Client: The site on LRP8 from Mytilus coruscus is mostly strands, rich in aromatic and aliphatic side chains, with charged loops nearby. How does a minibinder cover that greasy surface while satisfying its polar groups?

The target sequence is MTETVTQARRPIGVAIDPVDNHVYWTERLAPEELKRCNFDGTNKISILQNGQLYALTLDYRNRWLYYSIYPTNSAIRRSRLNGTETQTVLDVYTEQVTGLNIDYNGDRLFWLERKNGDVKSSNGTNVVKIVSTNATNENLGIHVHNSDIYCANGKRILLVTLSPRTKANVMFSDKDMIYGVLFYKEKGKCIPDTESIYIYVVSQAHVPRA

The starting binder is MDLALYEVVAHTDDGDITLRVRSGGDLFANAFAIAQQALDRIAARHPADLRVDALTIHRIVDGRRRRTSAHFYRIR

Modelled complex:
Amino acid sequence: MTETVTQARRPIGVAIDPVDNHVYWTERLAPEELKRCNFDGTNKISILQNGQLYALTLDYRNRWLYYSIYPTNSAIRRSRLNGTETQTVLDVYTEQVTGLNIDYNGDRLFWLERKNGDVKSSNGTNVVKIVSTNATNENLGIHVHNSDIYCANGKRILLVTLSPRTKANVMFSDKDMIYGVLFYKEKGKCIPDTESIYIYVVSQAHVPRA
Amino acid sequence: MDLALYEVVAHTDDGDITLRVRSGGDLFANAFAIAQQALDRIAARHPADLRVDALTIHRIVDGRRRRTSAHFYRIR
């Protein structure tokens, strides 16, 4: 059976707010916007109409949207969840930031630069290079969870651990493009928390199996 | 209107669970919201030790699945 993968649309960044049940995303097509809707698709609104938006992450505990802009005055910026109080967090000069994530407490920003797959972090003043994926041009997403860094690199997820520090290693591969990582955590039960990590892939089959 | 119906198949360690989820009409933008809704419903209705190994998400138009699908594969 021959599989054909066709990408009709591609969100550049997606973030979810499980507190308010909102999804936020950036749109690739002009005009480039940051939008929000409820999980059921209702109440779709535009949060930011500024172009050049790329990576997106949400600090849902401290209520900030972080996003990257590229290529004019490349930076990482943040705003409130309604798009107000926009401020530049870091100037990244000429770098294209394609992946962006913030640690659980909101203290440390992590990002992925497209060109060399460099993974960097900052607490707002100091920038530290953590590791490179050493893969050019397909460095498209980063997710940080419990000191583990997951980098989406084309059809692969690369794992970097920080304790102890490792090189970027392939932990998952697929025949189709990987678009992101979902961290699912069930809360509110008396039973210990369960944490699940899912890799988001899109495929298009020509003919379903009978 | 930009609203759509999706069918989600959760592949679990105790068989498949199929459910319907509404969301925005762009599957790629809404895939995380669809997955979150599906996982929350499964968690609310099934034993806590049920393991969901994967989700397959199809848009439903005129009672039929569209051929493009989103997949979520559990890795941890």
């Amino acid at each position: 059976m021959t599989e054909t993968v066709t990408q009709a649309r591609r969100p550049i960044g997606v973030a979810i707010d499980p507190v308010d049940n909102h999804v936020y995303w950036t749109e690739r097509l002009a005009p480039e916007e940051l939008k929000r809707c409820n999980f059921d698709g209702t109440n779709k609104i535009s949060i930011l109409q500024n172009g050049q938006l790329y990576a997106l992450t949400l600090d849902y505990r401290n209520r900030w949207l972080y996003y990257s802009i590229y290529p004019t005055n490349s930076a990482i910026r943040r705003s409130r969840l309604n798009g107000t109080e926009t401020q530049t967090v870091l100037d990244v000069y000429t770098e294209q930031v394609t992946g962006l994530n913030i640690d659980y407490n909101g203290d440390r920003l992590f990002w992925l630069e497209r060109k060399n797959g460099d993974v960097k972090s900052s607490n707002g003043t100091n920038v530290v290079k953590i590791v490179s994926t050493n893969a050019t041009n397909e460095n498209l997403g980063i997710h940080v969870h419990n000191s583990d860094i997951y980098c989406a690199n084309g059809k692969r997820i690369l794992l970097v651990t920080l304790s102890p520090r490792t090189k970027a290693n392939v932990m998952f591969s697929d025949k189709d493009m990987i678009y992101g990582v979902l961290f699912y955590k069930e809360k509110g039960k008396c039973i210990p928390d369960t944490e699940s990590i899912y890799i988001y892939v899109v495929s298009q089959a020509h003919v379903p199996r009978a | 209107m930009d609203l759509a119906l999706y069918e989600v198949v959760a592949h679990t360690d105790d068989g498949d669970i199929t459910l319907r989820v509404r969301s925005g009409g762009d599957l790629f933008a809404n895939a995380f919201a669809i997955a979150q809704q599906a996982l929350d419903r499964i968690a609310a209705r099934h034993p806590a030790d049920l393991r969901v190994d994967a989700l397959t998400i199809h848009r439903i138009v005129d009672g039929r699945r569209r051929r493009t699908s989103a997949h979520f594969y559990r890795i941890r």

Consultant: It mainly offers its first helix and fourth strand. Every structure and outcome here is computed, and none is measured. Each design is compared with the parent sequence, meaning the best so far.

Client: Binder Leu39, in the first helix, rests on target Tyr184 and Tyr198, and its backbone hydrogen-bonds to Tyr184. Is L39M a help, a hindrance or neither?

Consultant: A predicted hindrance. No reliable binding arrangement emerges, so I can only infer that branched leucine suits those rings better than flexible methionine.

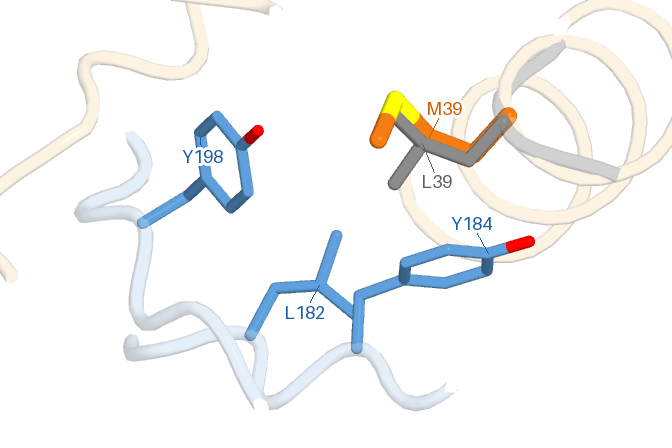
L39M beside target Leu182, Tyr184 and Tyr198, with the old side chain gray, the new one orange and target residues blue. The close-ups each come from a single predicted structure, whose polar contacts are dashed; the text follows the consensus of the predictions, so the two can differ.

Client: Binder Tyr73, in the fourth strand, touches target Phe172 and Val201 and pairs backbones with Ile199. Does Y73F bind more tightly?

Consultant: No, modelled binding is weaker, and the placement is uncertain. Only a hydroxyl goes, and no contact explains why that matters.

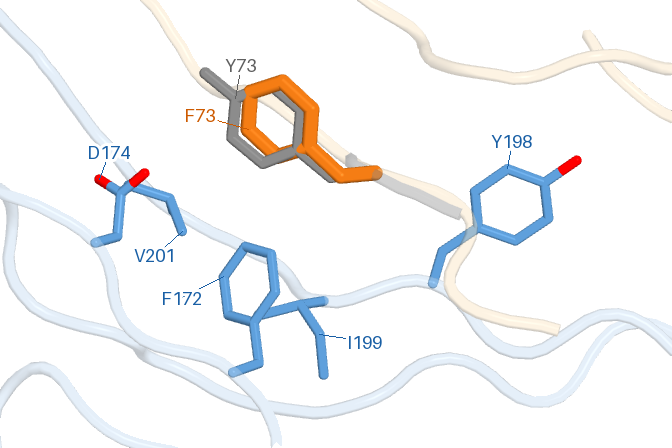
Y73F laid onto the parent's pose, near target Phe172, Ile199 and Val201.

Client: Next door, binder Phe72 lies against target Leu182, Tyr198 and Tyr200. Does F72N make the binder stickier?

Consultant: No, far less sticky by prediction, with no trustworthy pose. A small polar amide probably cannot replace a ring on that hydrophobic patch.

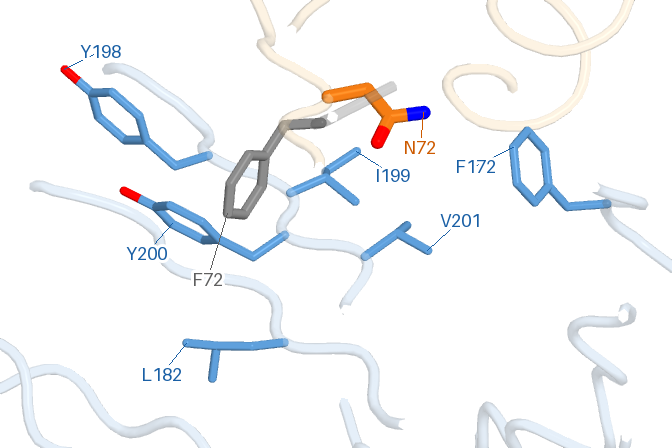
F72N among target Leu182, Tyr198 and Tyr200.

Client: Binder His71 makes a backbone hydrogen bond with target Val201. What do you anticipate from H71R?

Consultant: A computed improvement, so it joins the parent sequence. Arginine keeps the same bond, which leaves the gain unexplained, though its positive charge may suit nearby acidic residues.

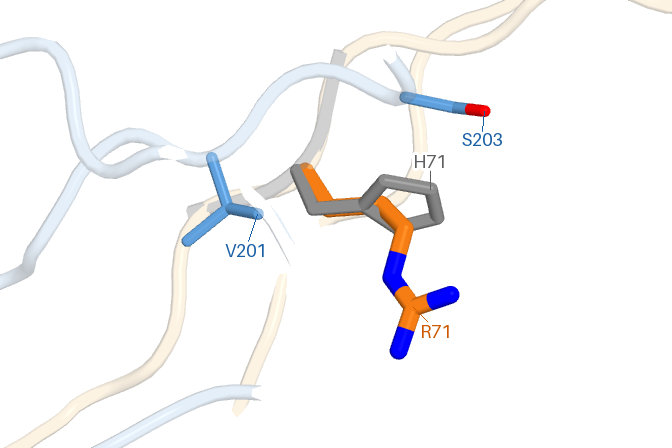
H71R near target Val201 and Ser203.

Client: Binder Gly25, in a loop, has no steady contact. Helical Phe28 touches target Arg9, Arg10, Pro11 and Val202, and Tyr73 touches target Phe172, Ile199 and Val201. Is binding worse or better with G25D, F28I and Y73I together?

Consultant: Worse, as modelled. Asp25 finds no lasting partner. Ile28 keeps only target Val202 and adds a backbone bond to Tyr200, while Ile73 loses target Val201. Reduced packing may contribute, but no single swap can be blamed.

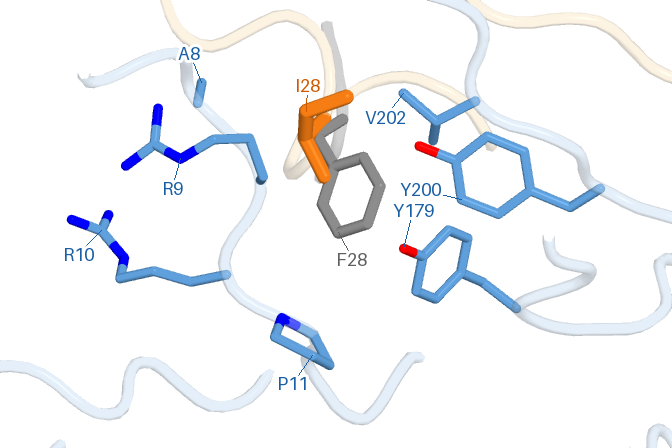
F28I near target Arg9, Arg10, Pro11, Tyr200 and Val202.

Client: Binder Val52, in a loop, hydrogen-bonds through its backbone to target Tyr198. What is the expected affinity change for V52I?

Consultant: A predicted decrease. That bond disappears, as does the backbone pairing of binder Arg76 with target Ile197. The extra bulk may nudge the binder out of place.

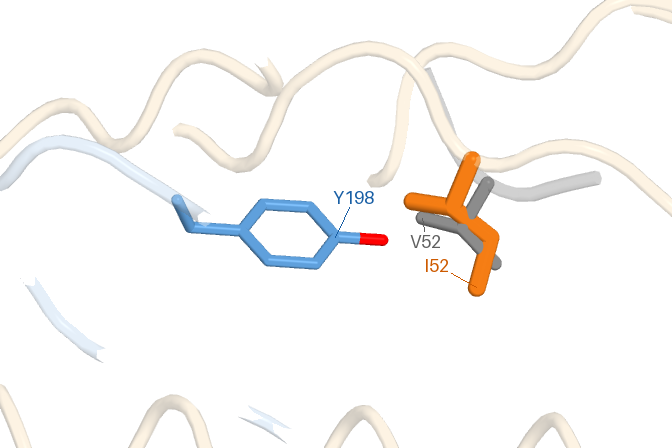
V52I beside target Tyr198.

Client: Binder Arg59, in the third strand, has no steady target contact. What is your verdict on R59F?

Consultant: Neither help nor hindrance in the predictions, so arginine stays. The ring reaches target Val5, but the pose shifts, trading contacts around target Tyr198 and Tyr200. Gains and losses may cancel.

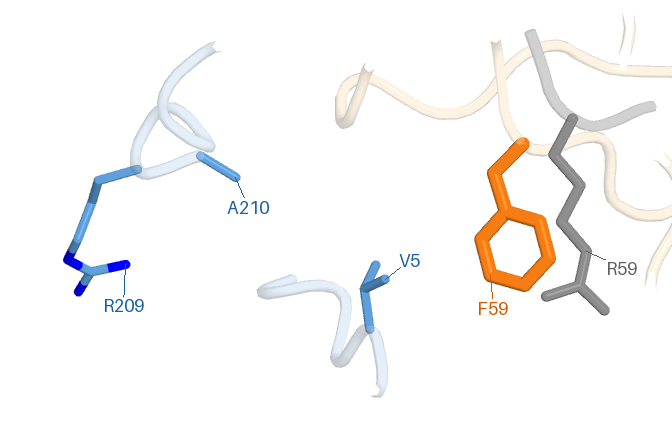
R59F with target Val5, Arg209 and Ala210.

Client: Binder Ala29, in the first helix, sits against target Trp25. Does A29V bind more tightly?

Consultant: Yes, it is predicted to bind far more tightly, and the parent sequence takes it up. Valine meets the same tryptophan, and a few contacts elsewhere actually drop out. My inference is that its extra methyl groups cover the broad ring more fully.

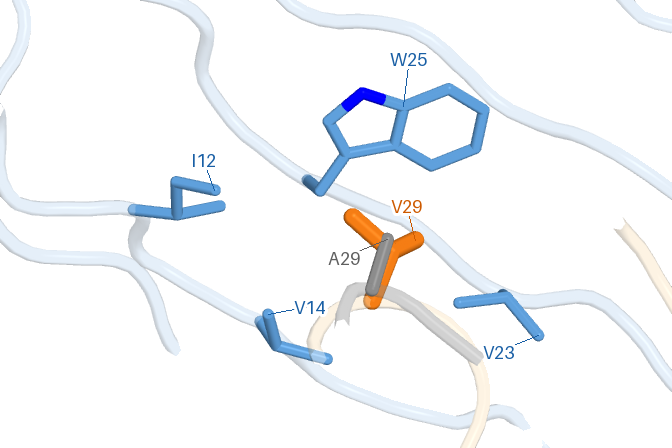
A29V near target Val14, Val23 and Trp25.

Client: Binder Phe28 now touches target Tyr179 and Pro208. Does F28L make it stickier?

Consultant: No, about equally sticky as computed, so the swap is dropped. Leucine contacts target Pro11, Tyr179 and Gln204, suggesting that an aromatic ring is optional here.

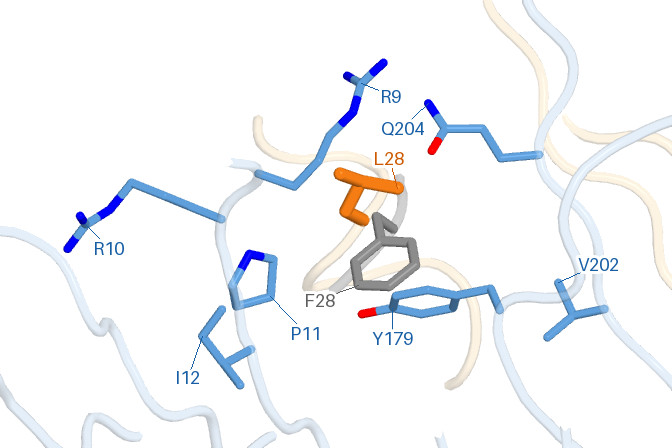
F28L near target Pro11, Tyr179 and Gln204.

Client: Binder Ser23, in the second strand, hydrogen-bonds to the backbone of target Phe39. Binder Ala70 grazes target Tyr200 and Val201, and Tyr73 rests on target Phe172 and Val201. What would you expect from S23A, A70V and Y73I?

Consultant: A modelled decline. Ala23 loses the hydrogen bond, Val70 settles against target Tyr200, and Ile73 exchanges target Val201 for Ile199. The missing serine hydroxyl is a plausible cause, but it is not isolated.

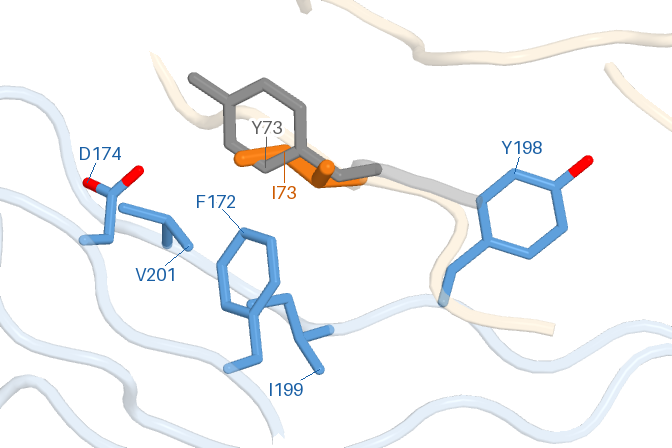
Y73I near target Phe172, Ile199 and Val201.

Client: Binder Arg71 still pairs backbones with target Val201. Is binding worse or better with R71Q?

Consultant: Predicted to be worse. Glutamine loses that bond and only skims target Val201, Val202 and Ser203. Since histidine also trails arginine, a long, positive side chain may help hold this strand.

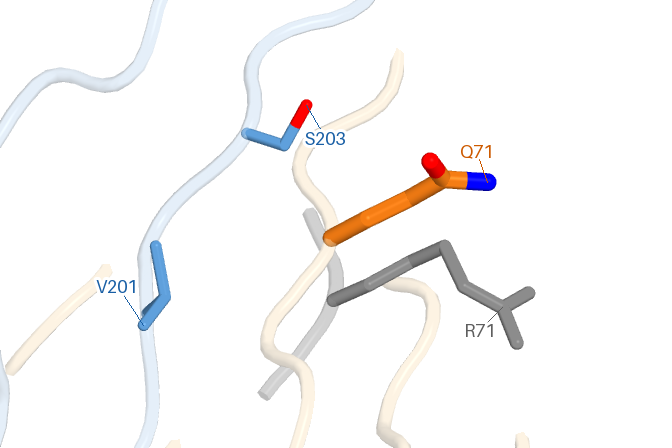
R71Q near target Val201 and Ser203.

Client: Binder Asp40, in the first helix, hydrogen-bonds to target Tyr184 and forms a salt bridge with Lys187. How should affinity change with D40A?

Consultant: The expected change is a decrease. Alanine hardly reaches target Tyr184, and binder Leu39 loses its bond to that tyrosine too. The carboxylate probably secures this stretch of helix.

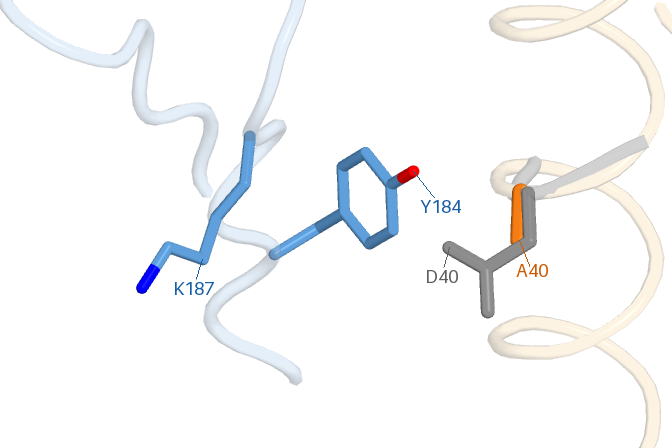
D40A beside target Tyr184 and Lys187.

Client: Further along the helix, binder Ala43 touches target Glu186. Does A43Q help or hinder?

Consultant: Neither, really, by prediction, so alanine remains. Glutamine keeps that contact and adds hydrogen bonds to target Tyr184 and the Lys187 backbone. These may merely replace bonds to water.

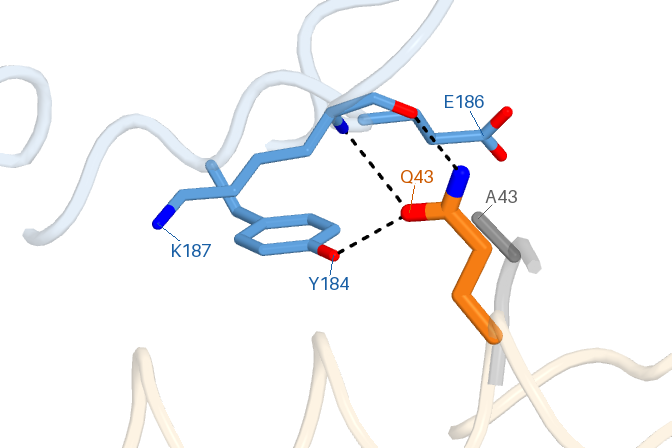
A43Q near target Tyr184, Glu186 and Lys187.

Client: Binder Leu27, in the same helix, just brushes target Tyr200 and His206. Does L27V bind more tightly?

Consultant: No, computed binding is essentially unchanged, and leucine stays. Valine only grazes target Tyr200, so neither side chain seems to contribute much.

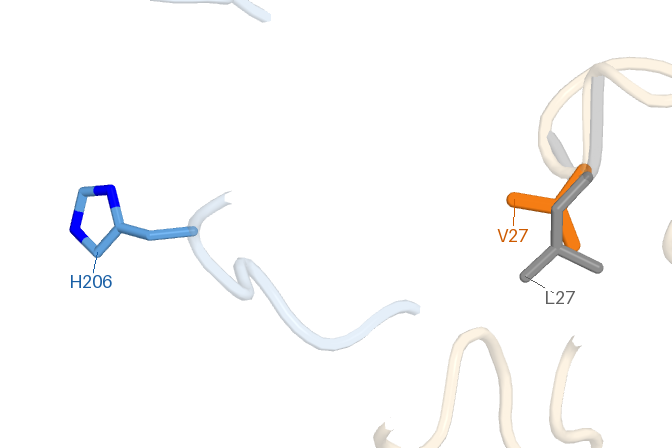
L27V near target His206.

Client: Binder Phe28 touches target Tyr179 and Pro208, helical Ala31 meets target Tyr200, and Tyr73 lies on target Phe172 and Val201. Do F28I, A31G and Y73I together make it stickier?

Consultant: Yes, stickier in the model, and all three are kept. Ile28 nestles against target Pro11, Tyr179 and Val202, while Gly31 scarcely meets Tyr200. Ile73 retains target Phe172 and its backbone bond to Ile199. Binder Leu27 gains a backbone bond to target Tyr200, and binder Arg71 now leans on target Val201.

Smaller side chains may let the helix settle differently. Both isoleucines also appear in an earlier losing combination, so context seems to matter, and no one swap earns the credit.

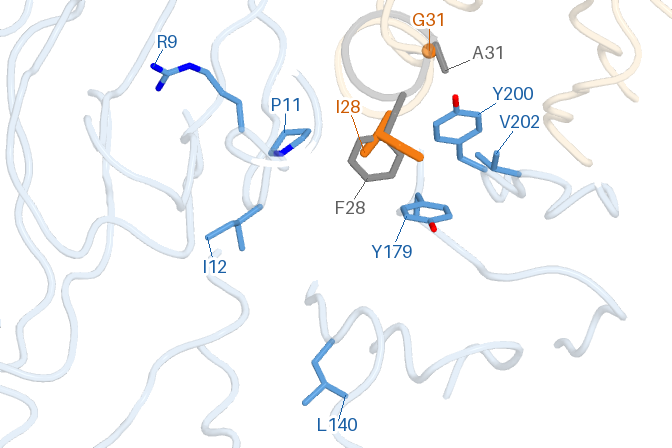
F28I and A31G near target Pro11, Tyr179, Tyr200 and Val202.

Client: Which design is best overall?

Consultant: That last one, carrying F28I, A29V, A31G, H71R and Y73I. Its predicted binding is far better than the starting binder's, with a confidently modelled interface.

Its sequence is MDLALYEVVAHTDDGDITLRVRSGGDLIVNGFAIAQQALDRIAARHPADLRVDALTIHRIVDGRRRRTSARFIRIR

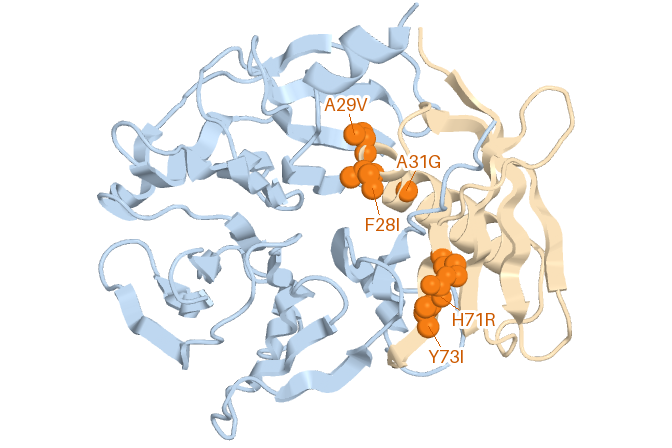
The whole final complex, with the target pale blue, the binder pale orange and side chains that differ from the start as orange spheres.

Client: So what does this target want from a binder?

Consultant: The predictions favor a fourth strand that pairs backbones with target Ile197, Ile199, Val201 and Ser203. Along it, they favor phenylalanine at binder position 72, against target Leu182, Tyr198 and Tyr200, and arginine at 71, which in the final model forms salt bridges with target Asp174 and Asp176, despite nearby Lys175.

In the helix, they favor valine at 29 against target Trp25, leucine at 39 between the target's tyrosines, and aspartate at 40 for target Tyr184. Position 28 accepts more than one hydrophobic side chain, and Ile28, Gly31 and Ile73 are supported only as a set. Binder Phe32 and Ile75 also make broad hydrophobic contacts, though neither is varied.

They disfavor a small polar residue at 72, methionine at 39, glutamine at 71, phenylalanine at 73, extra bulk at 52 and losing the carboxylate at 40. Added peripheral contacts, as at 43 and 59, bring no predicted gain.